Editing a minibinder against an archaeal CopY family regulator

The starting design was a 63-residue minibinder that lay against an archaeal CopY family transcriptional regulator, meeting it with two helices, the long loop between them and an N-terminal loop. All structures and binding effects described here were computed, and would need confirming by experiment.

Target sequence: MVNQLSNIKKIQLEKKGLETILSTLEADIMHLLWKKSPLRVKEIHKELGEKHDVALTTIAVTTDRLYQRGIVKRHIEPGRGGLHYLYYPSKSKNEFGKTIVDQTVNKLIETFGSAAVSYFDQRFKKSVKSKK

Starting binder: GPFPYDTPLSDEILREYDEAQDEYMREHGLSEDDEDDELYQPGSPFMQQIKQDAEERYLRRRQ

Modelled complex:
């Protein structure tokens, strides 16, 4: 099925905030962790499982994938029932947001080259004047 | 693999995780309550089985 060459999915730019690069579940996990970290997978599931109608394994695999992407960190602690991972954000919410913006701008420059650089250079000059 | 980390899992594959867990729990007479935390750790035999079952179900349905 190769009739979708022009169907490059827009990085859902009409969506806001974290959902430009995270699923709805991933975004909710991150908001939860920024508020209440560190948390175990069971505690994340207790807060979000019913809302999203997902099982513990789904939270576990989703959180592990956030860890593999470096978006969250984890450490092992002894607890009831053995050892368990506690997850927490790698960056503050604001720092994570800056990372997304930086990566998005860099991708636009990579894709469109000097045209993108010139556009942003002129846009930044206008934006600074407007804010004053 | 077919599920790169830099792309969120789709709702389709996540549903297969839920179904795989439900089937496993039913087959073994288990429930989520008070299960050992180690069961849900990445790389545990349980999580590896659920992942394998979910991915297998997903790929089978794509035919």
């Amino acid at each position: 099925m190769v009739n979708q060459l022009s169907n490059i999915k827009k990085i859902q730019l009409e969506k806001k905030g974290l959902e430009t690069i995270l699923s709805t579940l991933e975004a909710d996990i991150m908001h939860l962790l920024w508020k209440k970290s560190p948390l175990r997978v069971k505690e994340i599931h207790k807060e979000l499982g019913e809302k999203h109608d997902v099982a513990l394994t789904t939270i576990a695999v989703t959180t592990d994938r956030l860890y593999q992407r470096g978006i969250v960190k984890r450490h092992i602690e002894p607890g009831r029932g053995g050892l368990h991972y506690l997850y927490y954000p790698s960056k503050s919410k604001n720092e994570f947001g800056k990372t997304i913006v930086d990566q998005t701008v860099n991708k636009l420059i990579e894709t469109f080259g000097s045209a993108a650089v010139s556009y942003f250079d002129q846009r930044f000059k206008k934006s600074v004047k407007s804010k004053k | 693999g077919p599920f790169p980390y830099d792309t969120p899992l789709s709702d389709e594959i996540l549903r297969e995780y839920d179904e795989a867990q439900d089937e496993y729990m039913r087959e073994h007479g288990l429930s989520e309550d008070d299960e050992d935390d180690e069961l849900y750790q990445p790389g545990s035999p349980f999580m590896q089985q659920i992942k394998q079952d979910a991915e297998e179900r997903y790929l089978r349905r794509r035919q």

The binder's helices gathered around the target helix that carries Thr57, Thr58, Ala60 and Val61. Leu14, Tyr17, Asp18 and Gln21 reached it from the first binder helix, and Phe46, Met47 and Ile50 from the second. In the connecting loop, Asp37 formed salt bridges with target Arg40 and Lys42, while Glu38, Gln41 and Pro42 ran alongside target residues 82 to 85, mostly a strand. The N-terminal loop offered backbone hydrogen bonds to target Arg65. Each round made one edit to the reference, meaning the best design so far, which at first was the starting design.

Round 1 tried P42V in the connecting loop, and predicted binding was much weaker. Pro42 had rested against target Asp64 and Tyr85, whereas valine kept only Asp64. Further away, binder Leu9 left target Val61, and binder Glu32 lost its hydrogen bond to the target's Leu56 backbone. The proline ring probably both filled this spot and held the loop in shape.

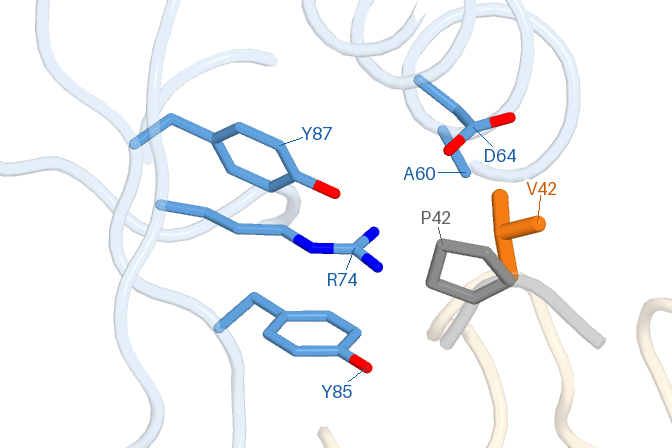
P42V beside target Asp64 and Tyr85, with the old side chain in gray, the new one in orange and target residues in blue. Dashes in these pictures mark polar contacts in a single prediction; the text goes by what most predictions agree on, which may be fewer bonds.

In round 2, D18Y in the first helix made predicted binding far weaker. Asp18 had touched target Val54 and hydrogen-bonded to the target's Ala55 backbone and Thr58. With tyrosine, the binder could not be placed reliably. The start of this target helix seems to suit a short polar group, leaving little room for a ring.

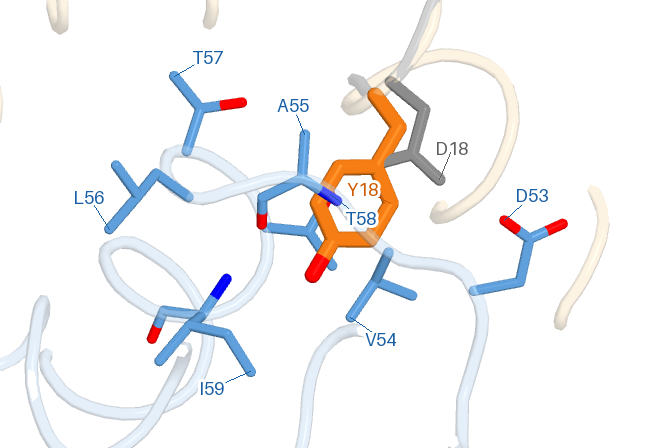
D18Y, with the variant laid onto the earlier pose, near target Val54, Ala55 and Thr58.

Q41E, in round 3, left predicted binding essentially unchanged. Gln41 in the connecting loop had hydrogen-bonded to the target's Leu83 backbone and leaned on its Tyr85. Glutamate instead lay against target His84 and bonded to the Tyr85 backbone, apparently an even trade along the same strand. The edit was not kept.

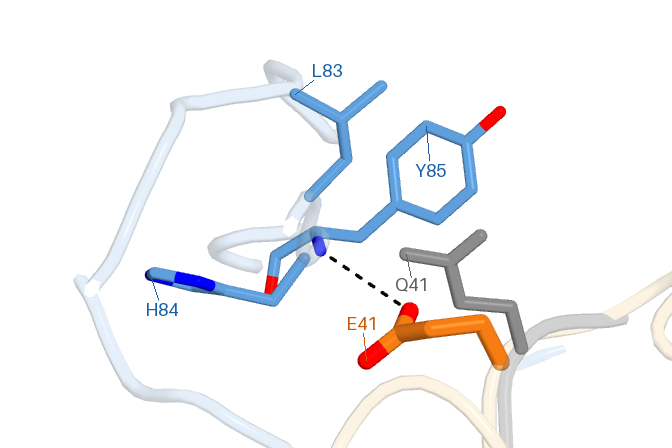
Q41E alongside target Leu83, His84 and Tyr85.

Round 4 brought Y17F in the first helix and weaker predicted binding. The ring still met target Val61, but binder Leu9 no longer did, and binder Glu38 lost its hydrogen bond to the target's Leu83 backbone. The missing hydroxyl had no evident target partner, so the local contacts do not explain the result.

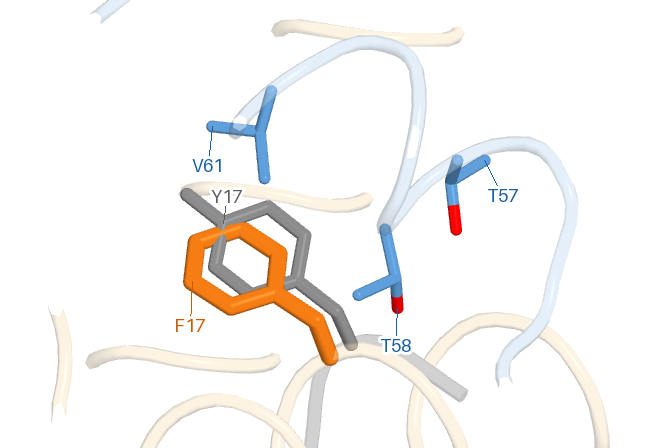
Y17F near target Thr57, Thr58 and Val61.

Predicted binding also weakened with D37N in round 5. Asparagine stayed against target His84 but gave up the packing and salt bridges with target Arg40 and Lys42. Since the amide is nearly the same size as the carboxylate, the negative charge is probably what this basic patch favored.

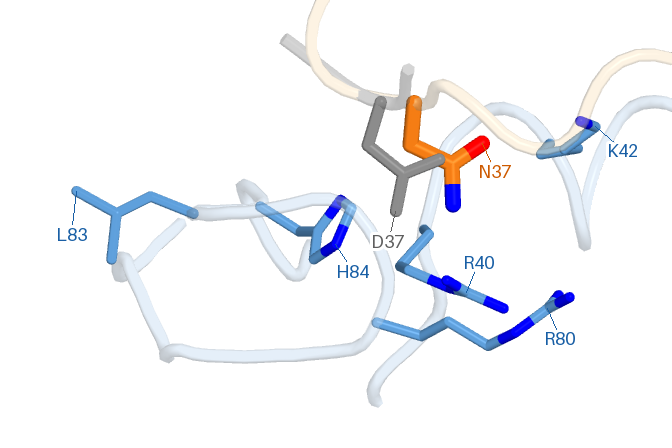
D37N with target Arg40, Lys42 and His84.

Round 6 put Q21W into the first helix, and binding was predicted to be much weaker. Gln21 had lain against target Thr57, hydrogen-bonding to both its backbone and its side chain. The tryptophan variant had no dependable placement, which could reflect added bulk, lost hydrogen bonds or both.

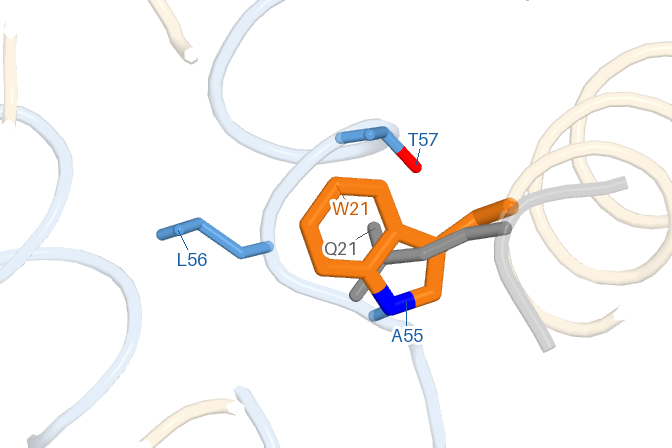
Q21W near target Ala55, Leu56 and Thr57.

At the same position, Q21M in round 7 also gave far weaker predicted binding. Methionine kept the packing with target Thr57 but could not replace the hydrogen bonds, and neighboring binder Asp18 lost its hold on target Val54 and Ala55. Because methionine is close to glutamine in size, the two variants together point to a need for the polar amide.

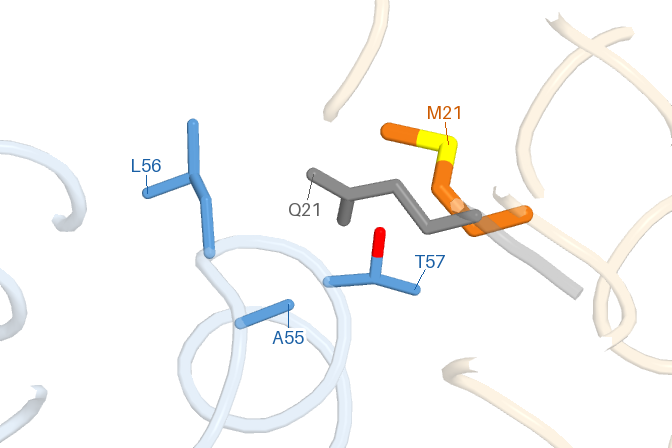
Q21M beside target Ala55, Leu56 and Thr57.

Round 8 moved to the second helix with M47S, which weakened predicted binding sharply. Met47 had covered target Thr57 and Ala60, and with serine no bound arrangement could be trusted. A short hydroxyl side chain presumably cannot reach the methyl groups that the long, nonpolar methionine buried.

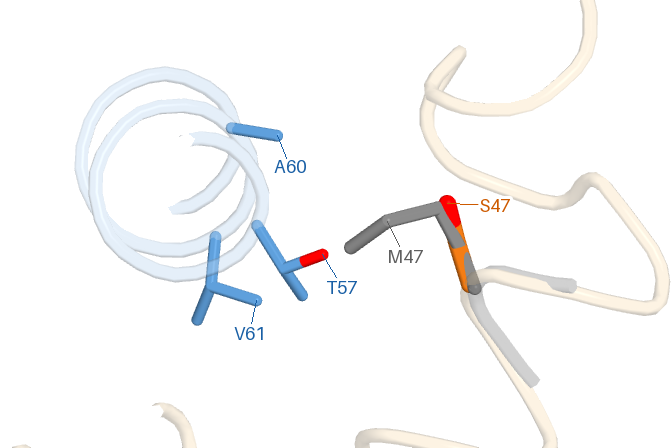
M47S near target Thr57, Ala60 and Val61.

With Y17S in round 9, predicted binding was much weaker. The edit removed the ring that had rested on target Val61, and the binder's position became uncertain. Loss of that nonpolar cover is a plausible cause, though there were no reliable new contacts to inspect.

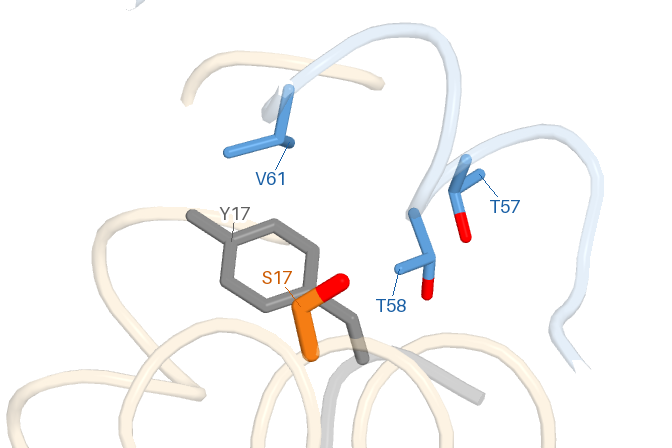
Y17S with target Thr57, Thr58 and Val61.

Round 10 tested Y17N, and predicted binding was weaker, though less severely than with serine. Asparagine exchanged the contact with target Val61 for hydrogen bonds to target Thr57 and Thr58, while binder Leu9 also left Val61. The new bonds may have partly compensated for the ring. The starting design was still the reference.

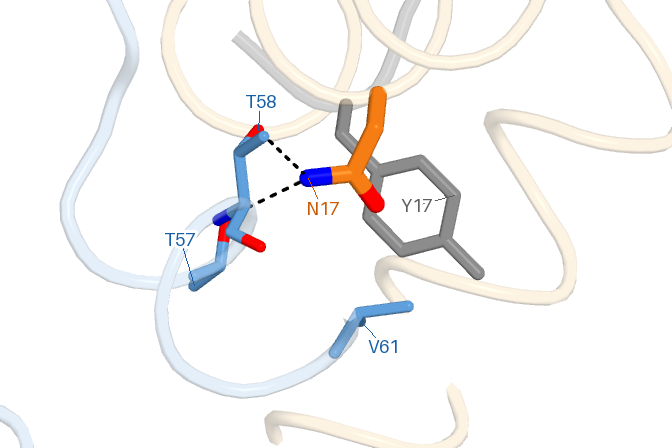
Y17N beside target Thr57, Thr58 and Val61.

In round 11, D18S made predicted binding stronger. Serine kept the hydrogen bonds to the target's Ala55 backbone and Thr58, touched Ala55 in place of Val54, and added a bond from its own backbone to Thr58. The backbones of binder Leu14 and Tyr17 also gained bonds to target Thr58 and Thr57, respectively, suggesting that the smaller side chain let the helix settle closer. Binder Glu32 and Glu38 lost their bonds to target Leu56 and Leu83, and binder Leu9 left target Val61. This design became the reference.

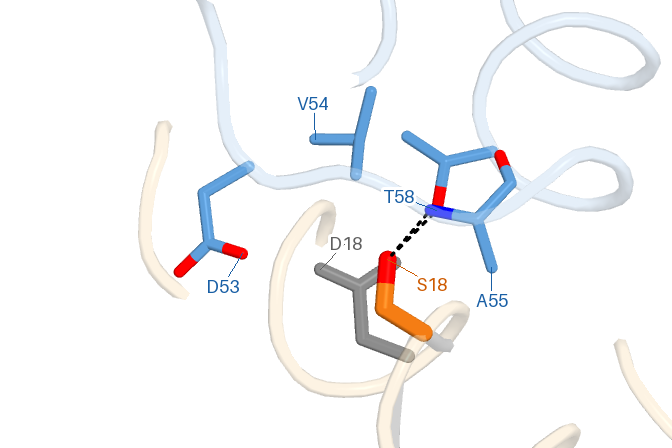
D18S among target Asp53, Val54, Ala55 and Thr58.

Round 12 added Y40W to that design, giving weaker predicted binding. Tyr40 in the connecting loop had spanned target Leu56 and Thr57. Tryptophan kept only Leu56, and binder Phe46 came off Thr57 as well. Binder Glu38 gained contacts with target Gly82 and Leu83, but these apparently did not make up for the reduced packing around the threonine.

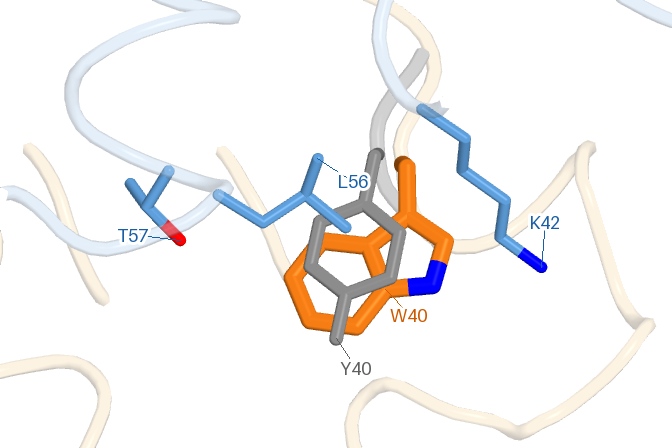
Y40W near target Lys42, Leu56 and Thr57.

Predicted binding stayed about level with Q41D in round 13. In the current reference, Gln41 touched target His84 and hydrogen-bonded to the target's Tyr85 backbone, whereas the shorter aspartate simply lay against Tyr85. Hydrogen bonds elsewhere in the loop were both gained and lost. The bond from position 41 thus looked dispensable, and the reference stood.

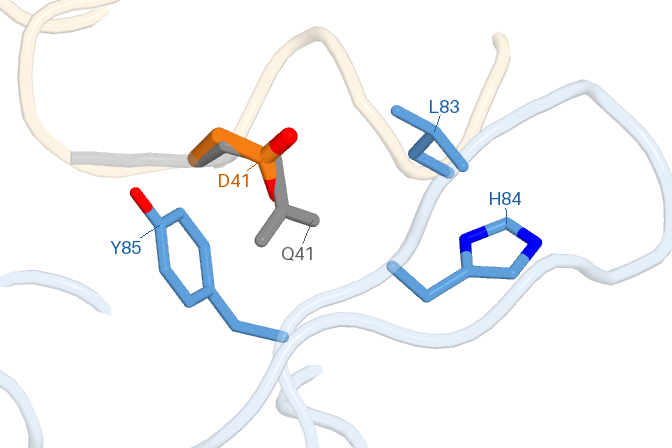
Q41D alongside target Leu83, His84 and Tyr85.

Round 14 made L9G in the N-terminal loop, with no real change in predicted binding. Leu9 had leaned on target Arg65, while glycine found no lasting partner, and binder Phe3 and Pro4 lost their backbone bonds to that arginine. Either this segment contributed little, or new packing by binder Ser18 and Gln41 offset the loss. The leucine was retained.

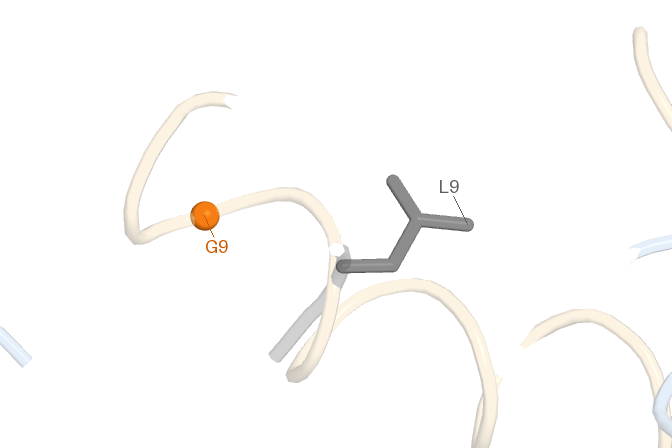
L9G, with the old binder laid onto the new pose and no target residue close enough to draw.

E38A, in round 15, weakened predicted binding. Glu38 had shared a main-chain hydrogen bond with target Gly81, but alanine only grazed the target at Gly81 and Leu83. Alanine has the same backbone groups, so the effect was probably indirect, with glutamate helping to position the loop.

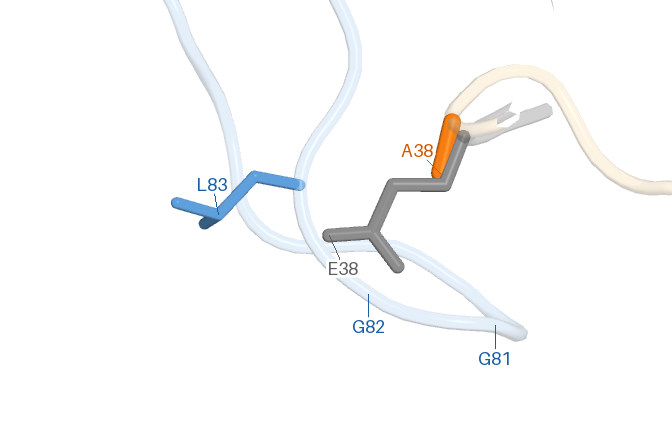
E38A near target Gly81, Gly82 and Leu83.

Round 16 introduced E32M in the same loop, and predicted binding came out weaker. Glu32 had only brushed target Ala55 and Leu56 in the reference, and methionine made similarly faint contact with target His45. These contacts explain little, although an acidic group may be favored near the N-terminal end of the target helix.

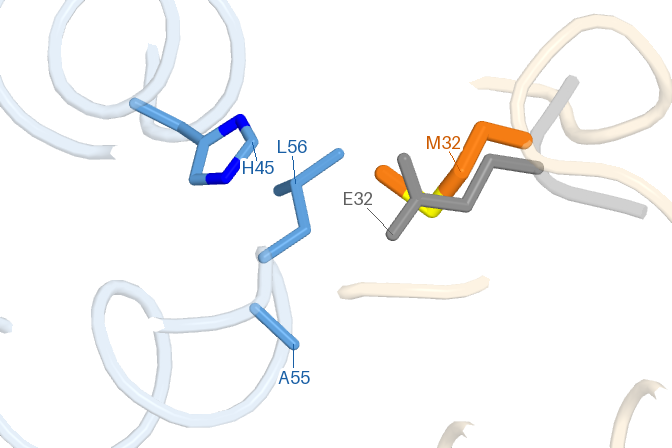
E32M with target His45, Ala55 and Leu56.

After Y17W in round 17, predicted binding was much the same. Tryptophan kept the contact with target Val61 and shifted its other packing from target Thr58 to Thr57. A large ring bearing a polar group thus served about as well as tyrosine, whereas phenylalanine had fallen short in the starting design. The reference kept Tyr17.

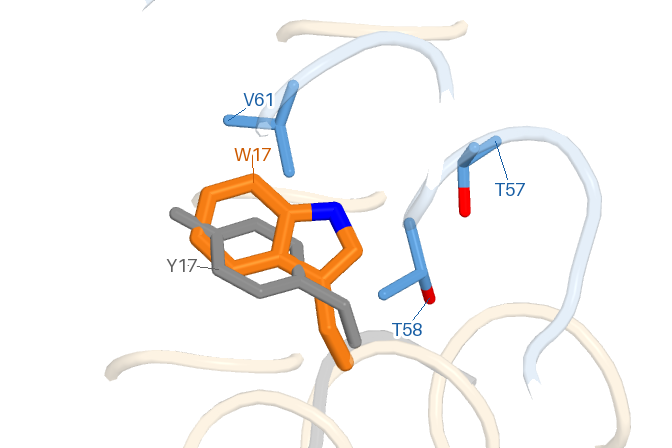
Y17W beside target Thr57, Thr58 and Val61.

Round 18 tried P8N, and predicted binding held about steady. Pro8 had sat against target Leu22, Ser23 and Glu26, while asparagine made no consistent contact, and binder Phe3, Pro4 and Tyr5 let go of target Arg65. As with L9G, the N-terminal contacts appeared expendable. The edit was not carried forward.

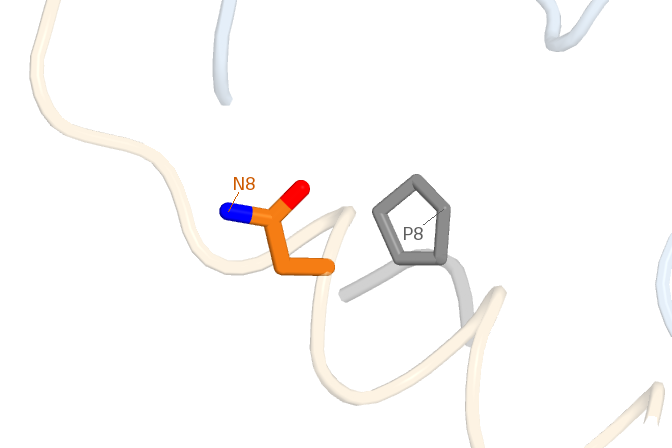
P8N, with the old binder laid onto the new pose and no target residue near enough to show.

In round 19, Q41L gave stronger predicted binding. Leucine gave up glutamine's hydrogen bond to the target's Tyr85 backbone and spread its packing from target His84 to Leu83 and Tyr85 as well. Nearby, binder Asp37 and Glu38 gained contacts with target Gly81 and Gly82, and binder Leu9 returned to target Val61. As glutamine, glutamate and aspartate had fared alike, this face of the strand seems to reward nonpolar cover more than any particular polar group. The edit was kept.

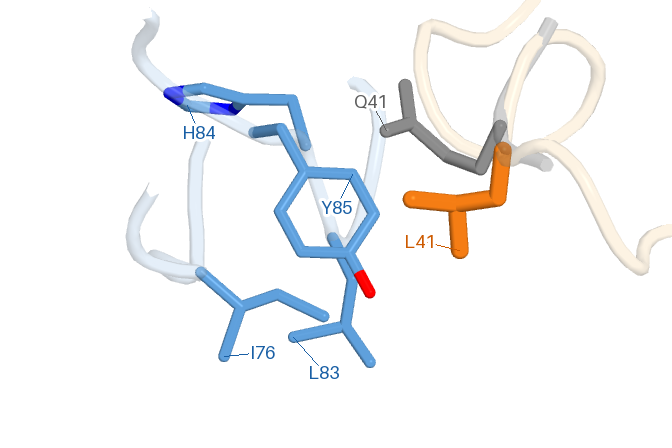
Q41L with target Ile76, Leu83, His84 and Tyr85.

The best design overall carried D18S and Q41L. Its interface was modelled with confidence, and its predicted binding was much stronger than that of the starting design.

Final binder: GPFPYDTPLSDEILREYSEAQDEYMREHGLSEDDEDDELYLPGSPFMQQIKQDAEERYLRRRQ

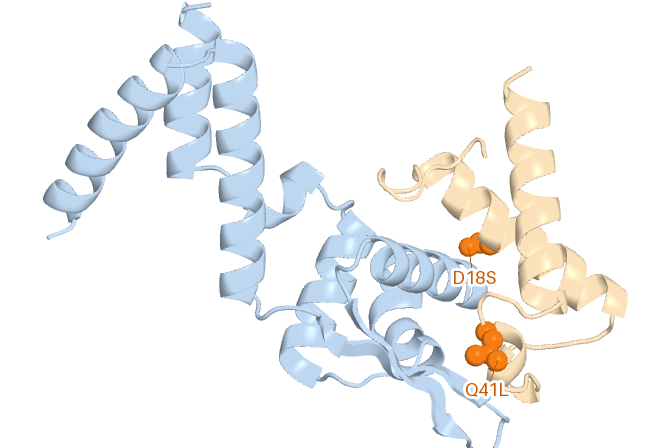
The whole final complex, with the target in pale blue, the binder in pale orange and the side chains changed by D18S and Q41L as orange spheres.

The predictions favor a binder that fits closely around the target's Ala55 to Val61 stretch. On the binder's first helix, that means a small hydrogen-bonding serine at 18, glutamine at 21 to pair with target Thr57, and tyrosine or tryptophan at 17 over target Val61. Binder Tyr40 and Met47 complete the cover around Thr57. In the connecting loop, the predictions favor a negative charge at 37 for target Arg40 and Lys42, leucine at 41 against the target strand, proline at 42, and the glutamates at 32 and 38, whose roles are less clear. Binder positions 8 and 9 appear more forgiving. The changes to avoid are a bulky ring at 18 or 21, a larger ring at 40, loss of the amide at 21 or the charge at 37, phenylalanine at 17, and small polar side chains at 17 or 47.